# Editing a nanobody against a bacterial phosphohexomutase domain

How can a nanobody cover exposed methionines and aromatic rings while accommodating the charged side chains among them? That was the problem posed by a surface of strands and loops on a bacterial alpha-D-phosphohexomutase C-terminal domain-containing protein.

Target sequence: MIQEVYDVVGSFAMGRIDLHITEEIKQTVLANCKAGKYASFGNYTIEKVEDLDGFKFHLGNGEWVMIRASGTEPVLRVYSESSTQEKAEAILQACKHTILA

Starting nanobody: QVQLVESGGGLVQAGGSLRLSCAASGFTFSVWRMEWYRQAPGKEREGVALIESSGHGTRYADSVKGRFTISRDNAKNTVYLQMNSLKPEDTAVYYCNVLALGPDDGFAPYWGQGTQVTVSA

Modelled complex:
Amino acid sequence: MIQEVYDVVGSFAMGRIDLHITEEIKQTVLANCKAGKYASFGNYTIEKVEDLDGFKFHLGNGEWVMIRASGTEPVLRVYSESSTQEKAEAILQACKHTILA
Amino acid sequence: QVQLVESGGGLVQAGGSLRLSCAASGFTFSVWRMEWYRQAPGKEREGVALIESSGHGTRYADSVKGRFTISRDNAKNTVYLQMNSLKPEDTAVYYCNVLALGPDDGFAPYWGQGTQVTVSA
């Protein structure tokens, strides 16, 4: 679990989950990200995607979720940021449910 | 290796202006929020401004609103702090900061070494 970092201009919390999956599922998820197949994660609408370092999906209001592949393991690392740890975890679960559905 | 290097500090009379720069390397600068902090002698470090990765979302501490402007140039991996109408109470070491994934795939806060700003009456 990443330690939360707060500043005087706002509060931010980060989340991480490692998805241990088959290589087939890993490559399918990555291909879907590249093809732009995801319009939302649960109730979170995807407003913008940055793909310079994995796939970072901007959800508005400073919230985002990022999917990065492990280069050597059948693992996808999913990261999120929100205003509270509870919201950051909700984003991770919405993303996980969507990409593994 | 994540590196943040601040520059542009100096001595200025009250009412004057300075522009600080923070050159970044060792991470994918364009996808991370950047922040400026300052620390005056005998005080705790405090947040000054932040800018979202796109450059469009900014926030400021109340003490600097209307006088300071944060901006970024993602092509140059650089964040800026334009400081206008400077006051003696703005005297501090100014630091840039990012909470980002480093080359080792771990989230961590990264800090520059700081640049001194001194505002004389």

Nothing was tested at the bench, so all structures and binding effects here are computed predictions. Numbering runs sequentially along each chain and follows no antibody scheme. Each variant was built on, and compared with, the baseline: the best design up to that point.

## G47->D

The framework edit G47->D left computed binding about the same. Glycine had only grazed target V8 and V9, and aspartate rested against V9 to no evident benefit. The edit was not kept.

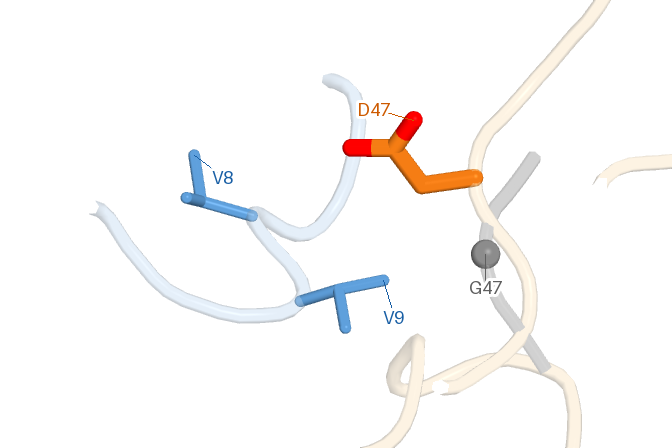
G47->D beside target V8 and V9, with the old side chain gray, the new one orange and target residues blue. Each close-up shows one of several predicted models, with close polar atoms joined by dashes; the text follows the consensus of the predictions, so the two can differ.

## E52->T

With E52->T in CDR2, the nanobody was predicted to bind more weakly and could not be docked reliably. The glutamate's marginal contact with target G62 did not explain the loss. E52 stayed.

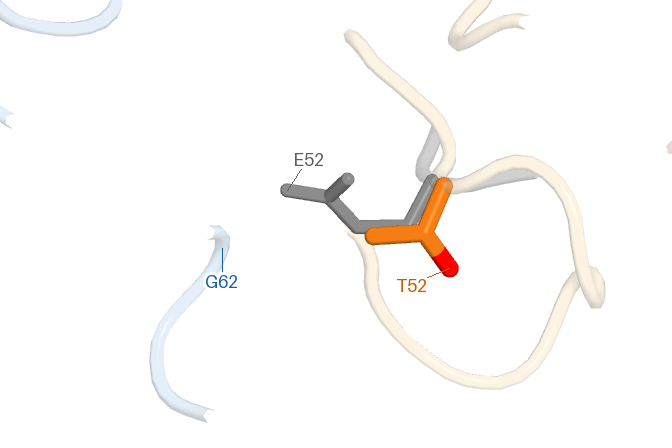
E52->T near target G62.

## D105->I

D105->I in CDR3 was computed to be unfavorable and was dropped. Aspartate had formed salt bridges with target R68 and R77, while the variant had no dependable pose. A branched hydrocarbon may fit poorly beside these arginines.

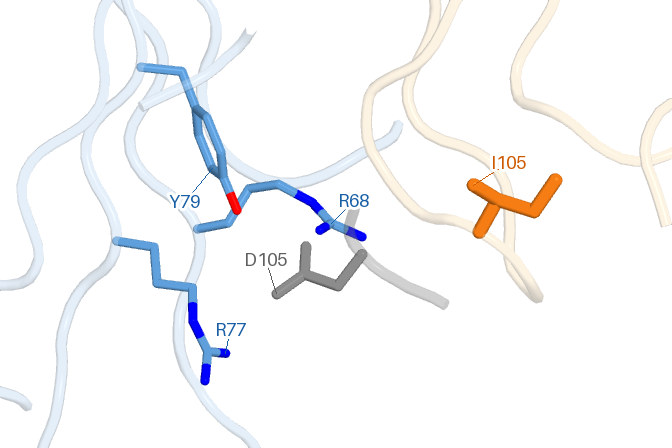
D105->I, overlaid on the baseline pose, with target R68, R77 and Y79.

## F107->W

F107->W in CDR3 made little difference to predicted binding. Tryptophan lay against target M14, W64 and Y79, just as phenylalanine had, so the larger ring found no new partner. A like-charge approach between binder E35 and target D7 also disappeared. F107 was retained.

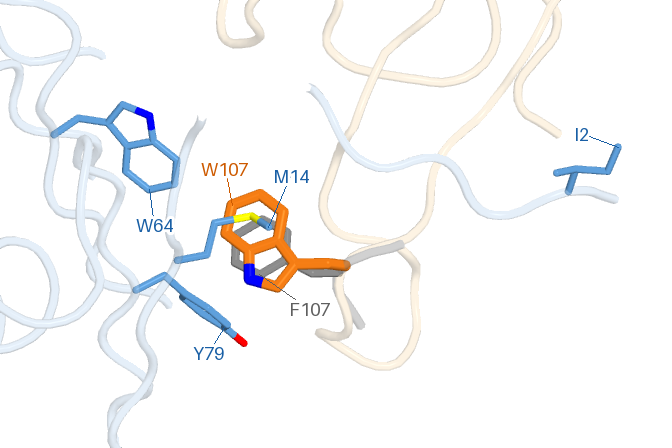
F107->W among target I2, M14, W64 and Y79.

## D105->N

Computed binding went up with D105->N, which became the baseline. The salt bridges gave way to a hydrogen bond with target R68 and backbone hydrogen bonds with R16 and Y79, while contact with R77 remained. Binder E35 also met target V8 and no longer sat close to D7. A compact neutral residue may let the loop settle into backbone bonding worth more than the charge pairs.

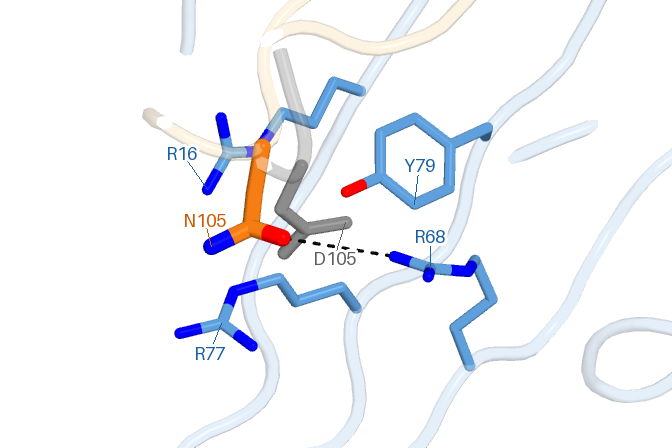
D105->N with target R16, R68, R77 and Y79.

## L101->Y

The CDR3 variant L101->Y was predicted to bind much more weakly and was discarded. Leucine had nestled against target R68 and Y79, but with tyrosine no reliable complex emerged. The rigid, hydroxyl-bearing ring may have been a poor match for that space.

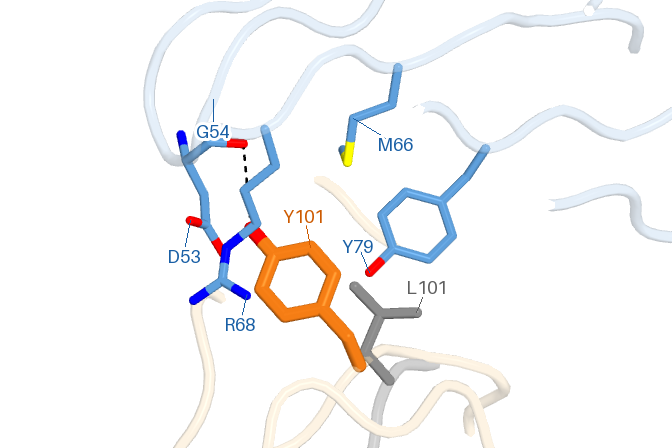
L101->Y with target D53, G54, M66, R68 and Y79.

## V31->W

V31->W in CDR1 was computed to be favorable and joined the baseline. Valine had touched target E50 and made a backbone hydrogen bond to K56. Tryptophan kept that bond and spread along the whole stretch from E50 to K56, also reaching M66. Its broad ring probably suited this loop, where G54 has no side chain to obstruct it.

Elsewhere, binder S53 gained a hydrogen bond to target K56, W32 met target M14, and F107 traded target W64 for G15. Binder P109 lost contact with target Y6.

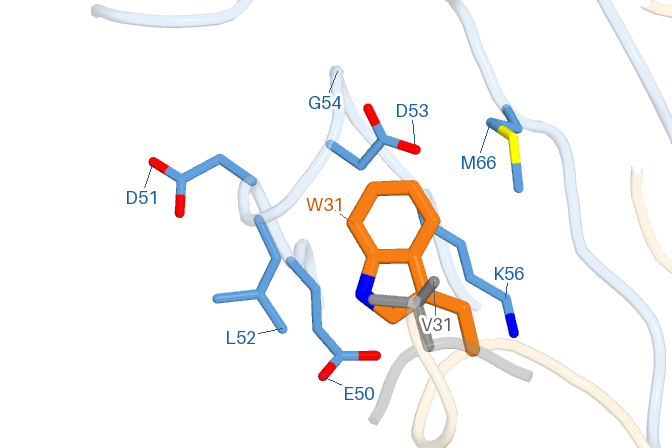
V31->W along target E50, D51, L52, D53, G54, K56 and M66.

## F107->R

F107->R sent computed binding sharply down and was rejected. Phenylalanine had covered target M14, G15 and Y79, whereas the arginine variant could not be placed with confidence. A flexible cation was probably a poor substitute on this largely nonpolar patch, with target R16 nearby.

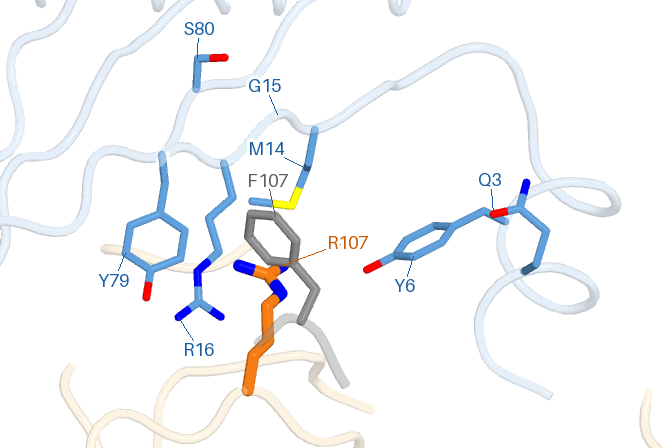
F107->R with target M14, G15, R16, Y79 and neighboring residues.

## S53->H

S53->H in CDR2 was predicted to weaken binding, so serine stayed. Histidine touched and hydrogen-bonded to target H58, but the serine's bond to K56 vanished, and binder W31 lost target G54 and F55. The larger side chain seemed to gain its partner by unsettling the tryptophan.

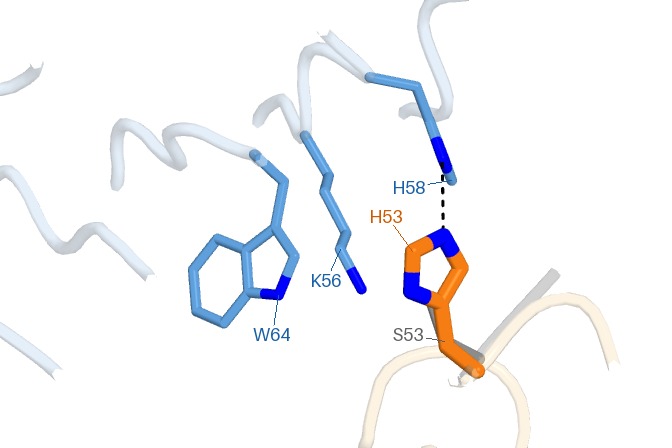
S53->H with target K56, H58 and W64.

## L50->A + D104->N + F107->L

Together, L50->A + D104->N + F107->L were computed to be strongly unfavorable, and none was kept. In CDR2, alanine lost leucine's contact with target V9 and only brushed F12, although binder R59 now reached V9. In CDR3, residue 104 remained at the fringe of target R16, and L107 held M14 and Y79 but lost G15. Thinner nonpolar coverage was a plausible cause, though no single edit could be blamed.

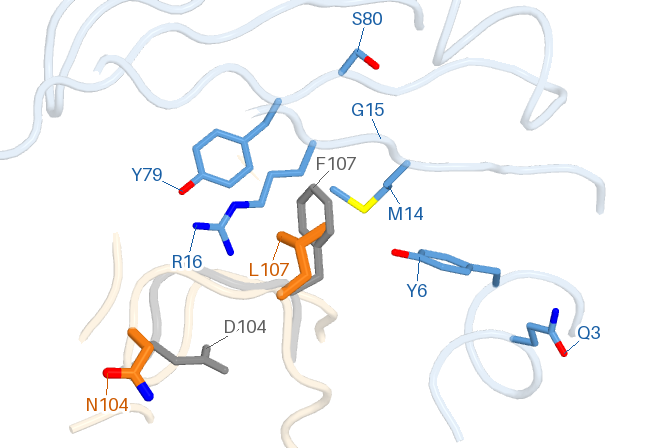
F107->L and D104->N with target M14, G15, R16, Y79 and neighboring residues.

## L99->P + N105->G + F107->L

Computed binding fell steeply with the CDR3 edits L99->P + N105->G + F107->L, which were discarded. The original residues had engaged target M14, G15, R16, R68, R77 and Y79, and the variant gave no trustworthy pose. Proline restricts a backbone and glycine loosens it, so the loop may have changed shape, but the effects were inseparable.

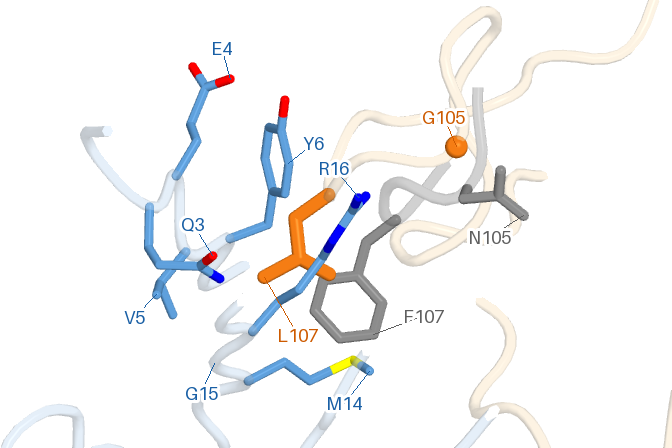
F107->L and N105->G with target M14, G15, R16 and neighboring residues.

## S30->N + G47->I + D104->Q

The variant S30->N + G47->I + D104->Q was predicted to bind far more weakly and was set aside. Residue 30 in CDR1 still skimmed target E50 and L52, I47 met Y6 and V9, and Q104 gained a backbone hydrogen bond to R16. Meanwhile, binder W31 lost target D51 and N105 lost its bond to R68. These modest shifts did not readily explain so large a drop.

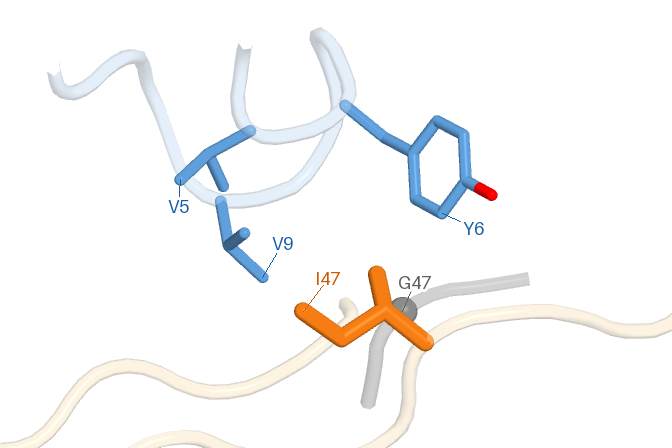
G47->I with target V5, Y6 and V9.

## N105->A

Predicted binding held roughly steady with N105->A. Alanine gave up the hydrogen bond to target R68 but preserved the R77 contact and the backbone bonds to R16 and Y79. Binder D104 added a backbone bond to R16. This suggested that backbone placement mattered more here than the side-chain amide. N105 remained in the baseline.

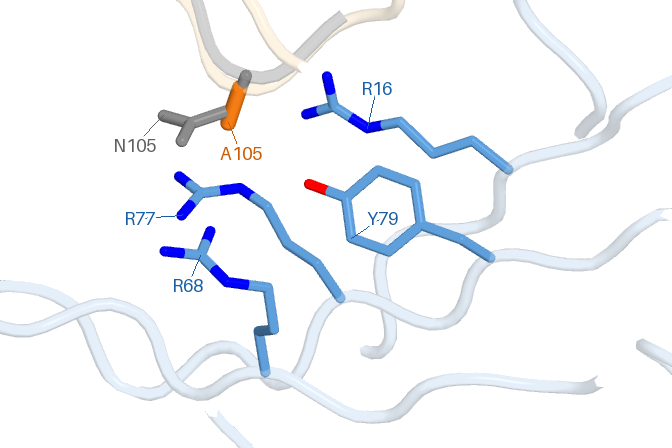
N105->A with target R16, R68, R77 and Y79.

## W31->V + L99->Y + F107->L

W31->V + L99->Y + F107->L were computed to be highly unfavorable and were not adopted. The set removed the indole from the target's E50–K56 stretch and changed both CDR3 residues touching M14, leaving the pose uncertain. The reversal at 31 probably contributed, but the other edits may have too.

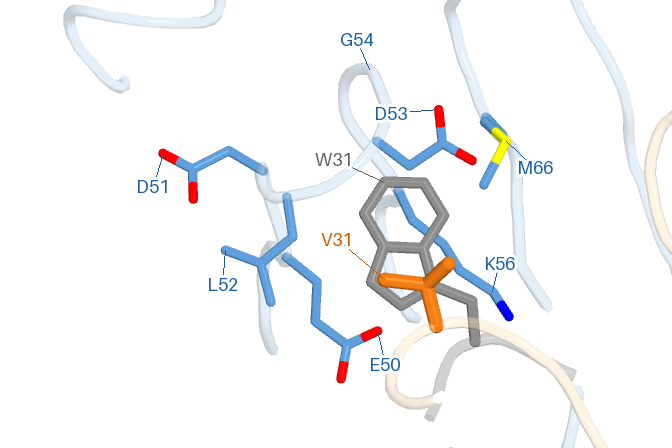
W31->V with target E50, D51, L52, D53, G54, K56 and M66.

## L101->Q

With L101->Q, computed binding went far down, and leucine was retained. No convincing pose replaced its contacts with target R68 and Y79. Since tyrosine had also fared badly, the spot appeared to prefer a medium-sized, wholly nonpolar side chain.

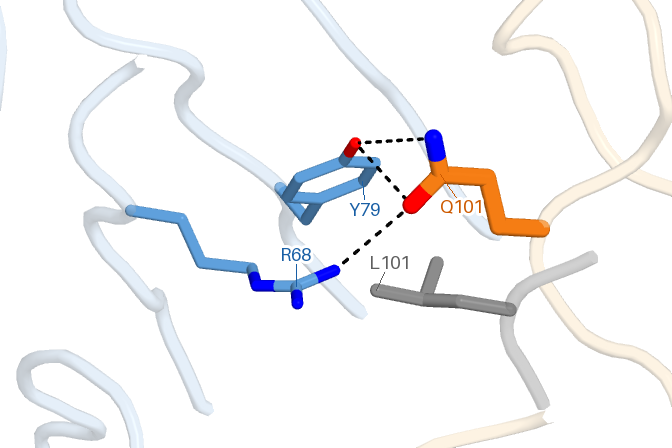
L101->Q beside target R68 and Y79.

## W31->V + E52->S + N105->D

The combination W31->V + E52->S + N105->D was predicted to bind much more weakly and was abandoned. It undid both accepted edits and replaced a glutamate lying loosely beside target N61 and G62. No dependable complex resulted. The reversals could plausibly account for much of the loss, leaving the serine's effect unknown.

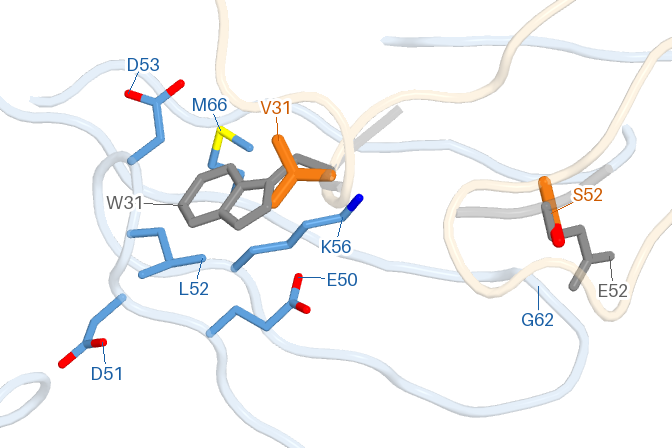
W31->V and E52->S with target E50, L52, K56, G62, M66 and neighboring residues.

## A49->R + L50->V + L99->M

A49->R + L50->V + L99->M were computed to be favorable, and all three entered the baseline. Framework A49 had grazed target V9, while arginine made no persistent target contact. V50 kept target F12 but let go of V9, and M99 lay against M14 as leucine had. Flexible methionine may have fitted better, but the contacts did not explain the gain and no edit was tested alone.

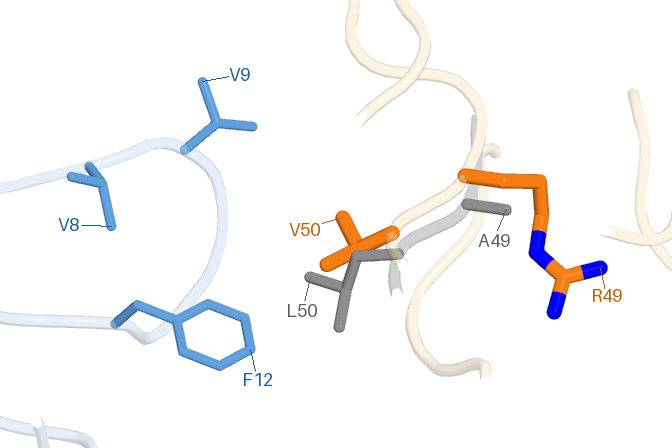
L50->V and A49->R with target V8, V9 and F12.

## W31->T

Computed binding dropped sharply with W31->T, so tryptophan stayed. Threonine kept the backbone bond to target K56 but rested only on E50 and L52. Binder T28 and S53 lost their hydrogen bonds to target D53 and K56, and W32 lost M14, although F107 regained W64. Like valine, threonine was probably too small to cover the loop and brace its neighbors.

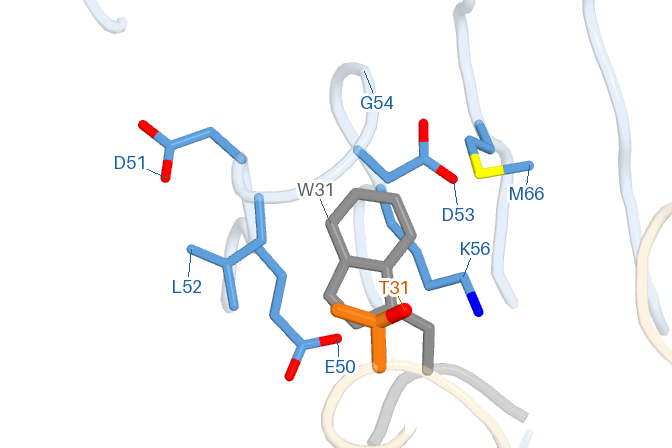
W31->T with target E50, D51, L52, D53, G54, K56 and M66.

## The resulting design

The best design carried V31->W + A49->R + L50->V + D105->N + L99->M. It had a confidently modelled interface and was predicted to bind far more tightly than the starting nanobody.

Final sequence: QVQLVESGGGLVQAGGSLRLSCAASGFTFSWWRMEWYRQAPGKEREGVRVIESSGHGTRYADSVKGRFTISRDNAKNTVYLQMNSLKPEDTAVYYCNVMALGPDNGFAPYWGQGTQVTVSA

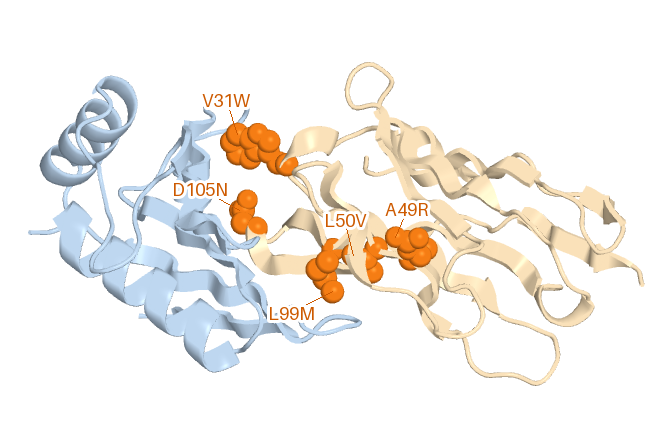
The final complex, with the target pale blue, the binder pale orange and side chains that differ from the start as orange spheres.

## What this target wants from a binder

The predictions favored a broad aromatic at binder position 31, covering target E50–K56 and M66. Small hydroxyl-bearing T28 and S53 flanked it, hydrogen-bonding to target D53 and K56.

On the strands, they favored leucine at 101 against target R68 and Y79, and an aromatic at 107 against M14 and Y79. Binder W32 and M99 added nonpolar cover over M14. At 105, compact neutral asparagine or alanine allowed backbone bonds to target R16 and Y79, and asparagine outperformed salt-bridging aspartate. Target F12 was surrounded by binder R33, V50, E52 and R59, with R33 also pairing with target E81, although 33 and 59 were never varied.

The predictions argued against small residues at 31, histidine at 53, threonine at 52, tyrosine or glutamine at 101, isoleucine at 105 and arginine at 107. Added contacts at 47 and 104 brought no evident computed benefit.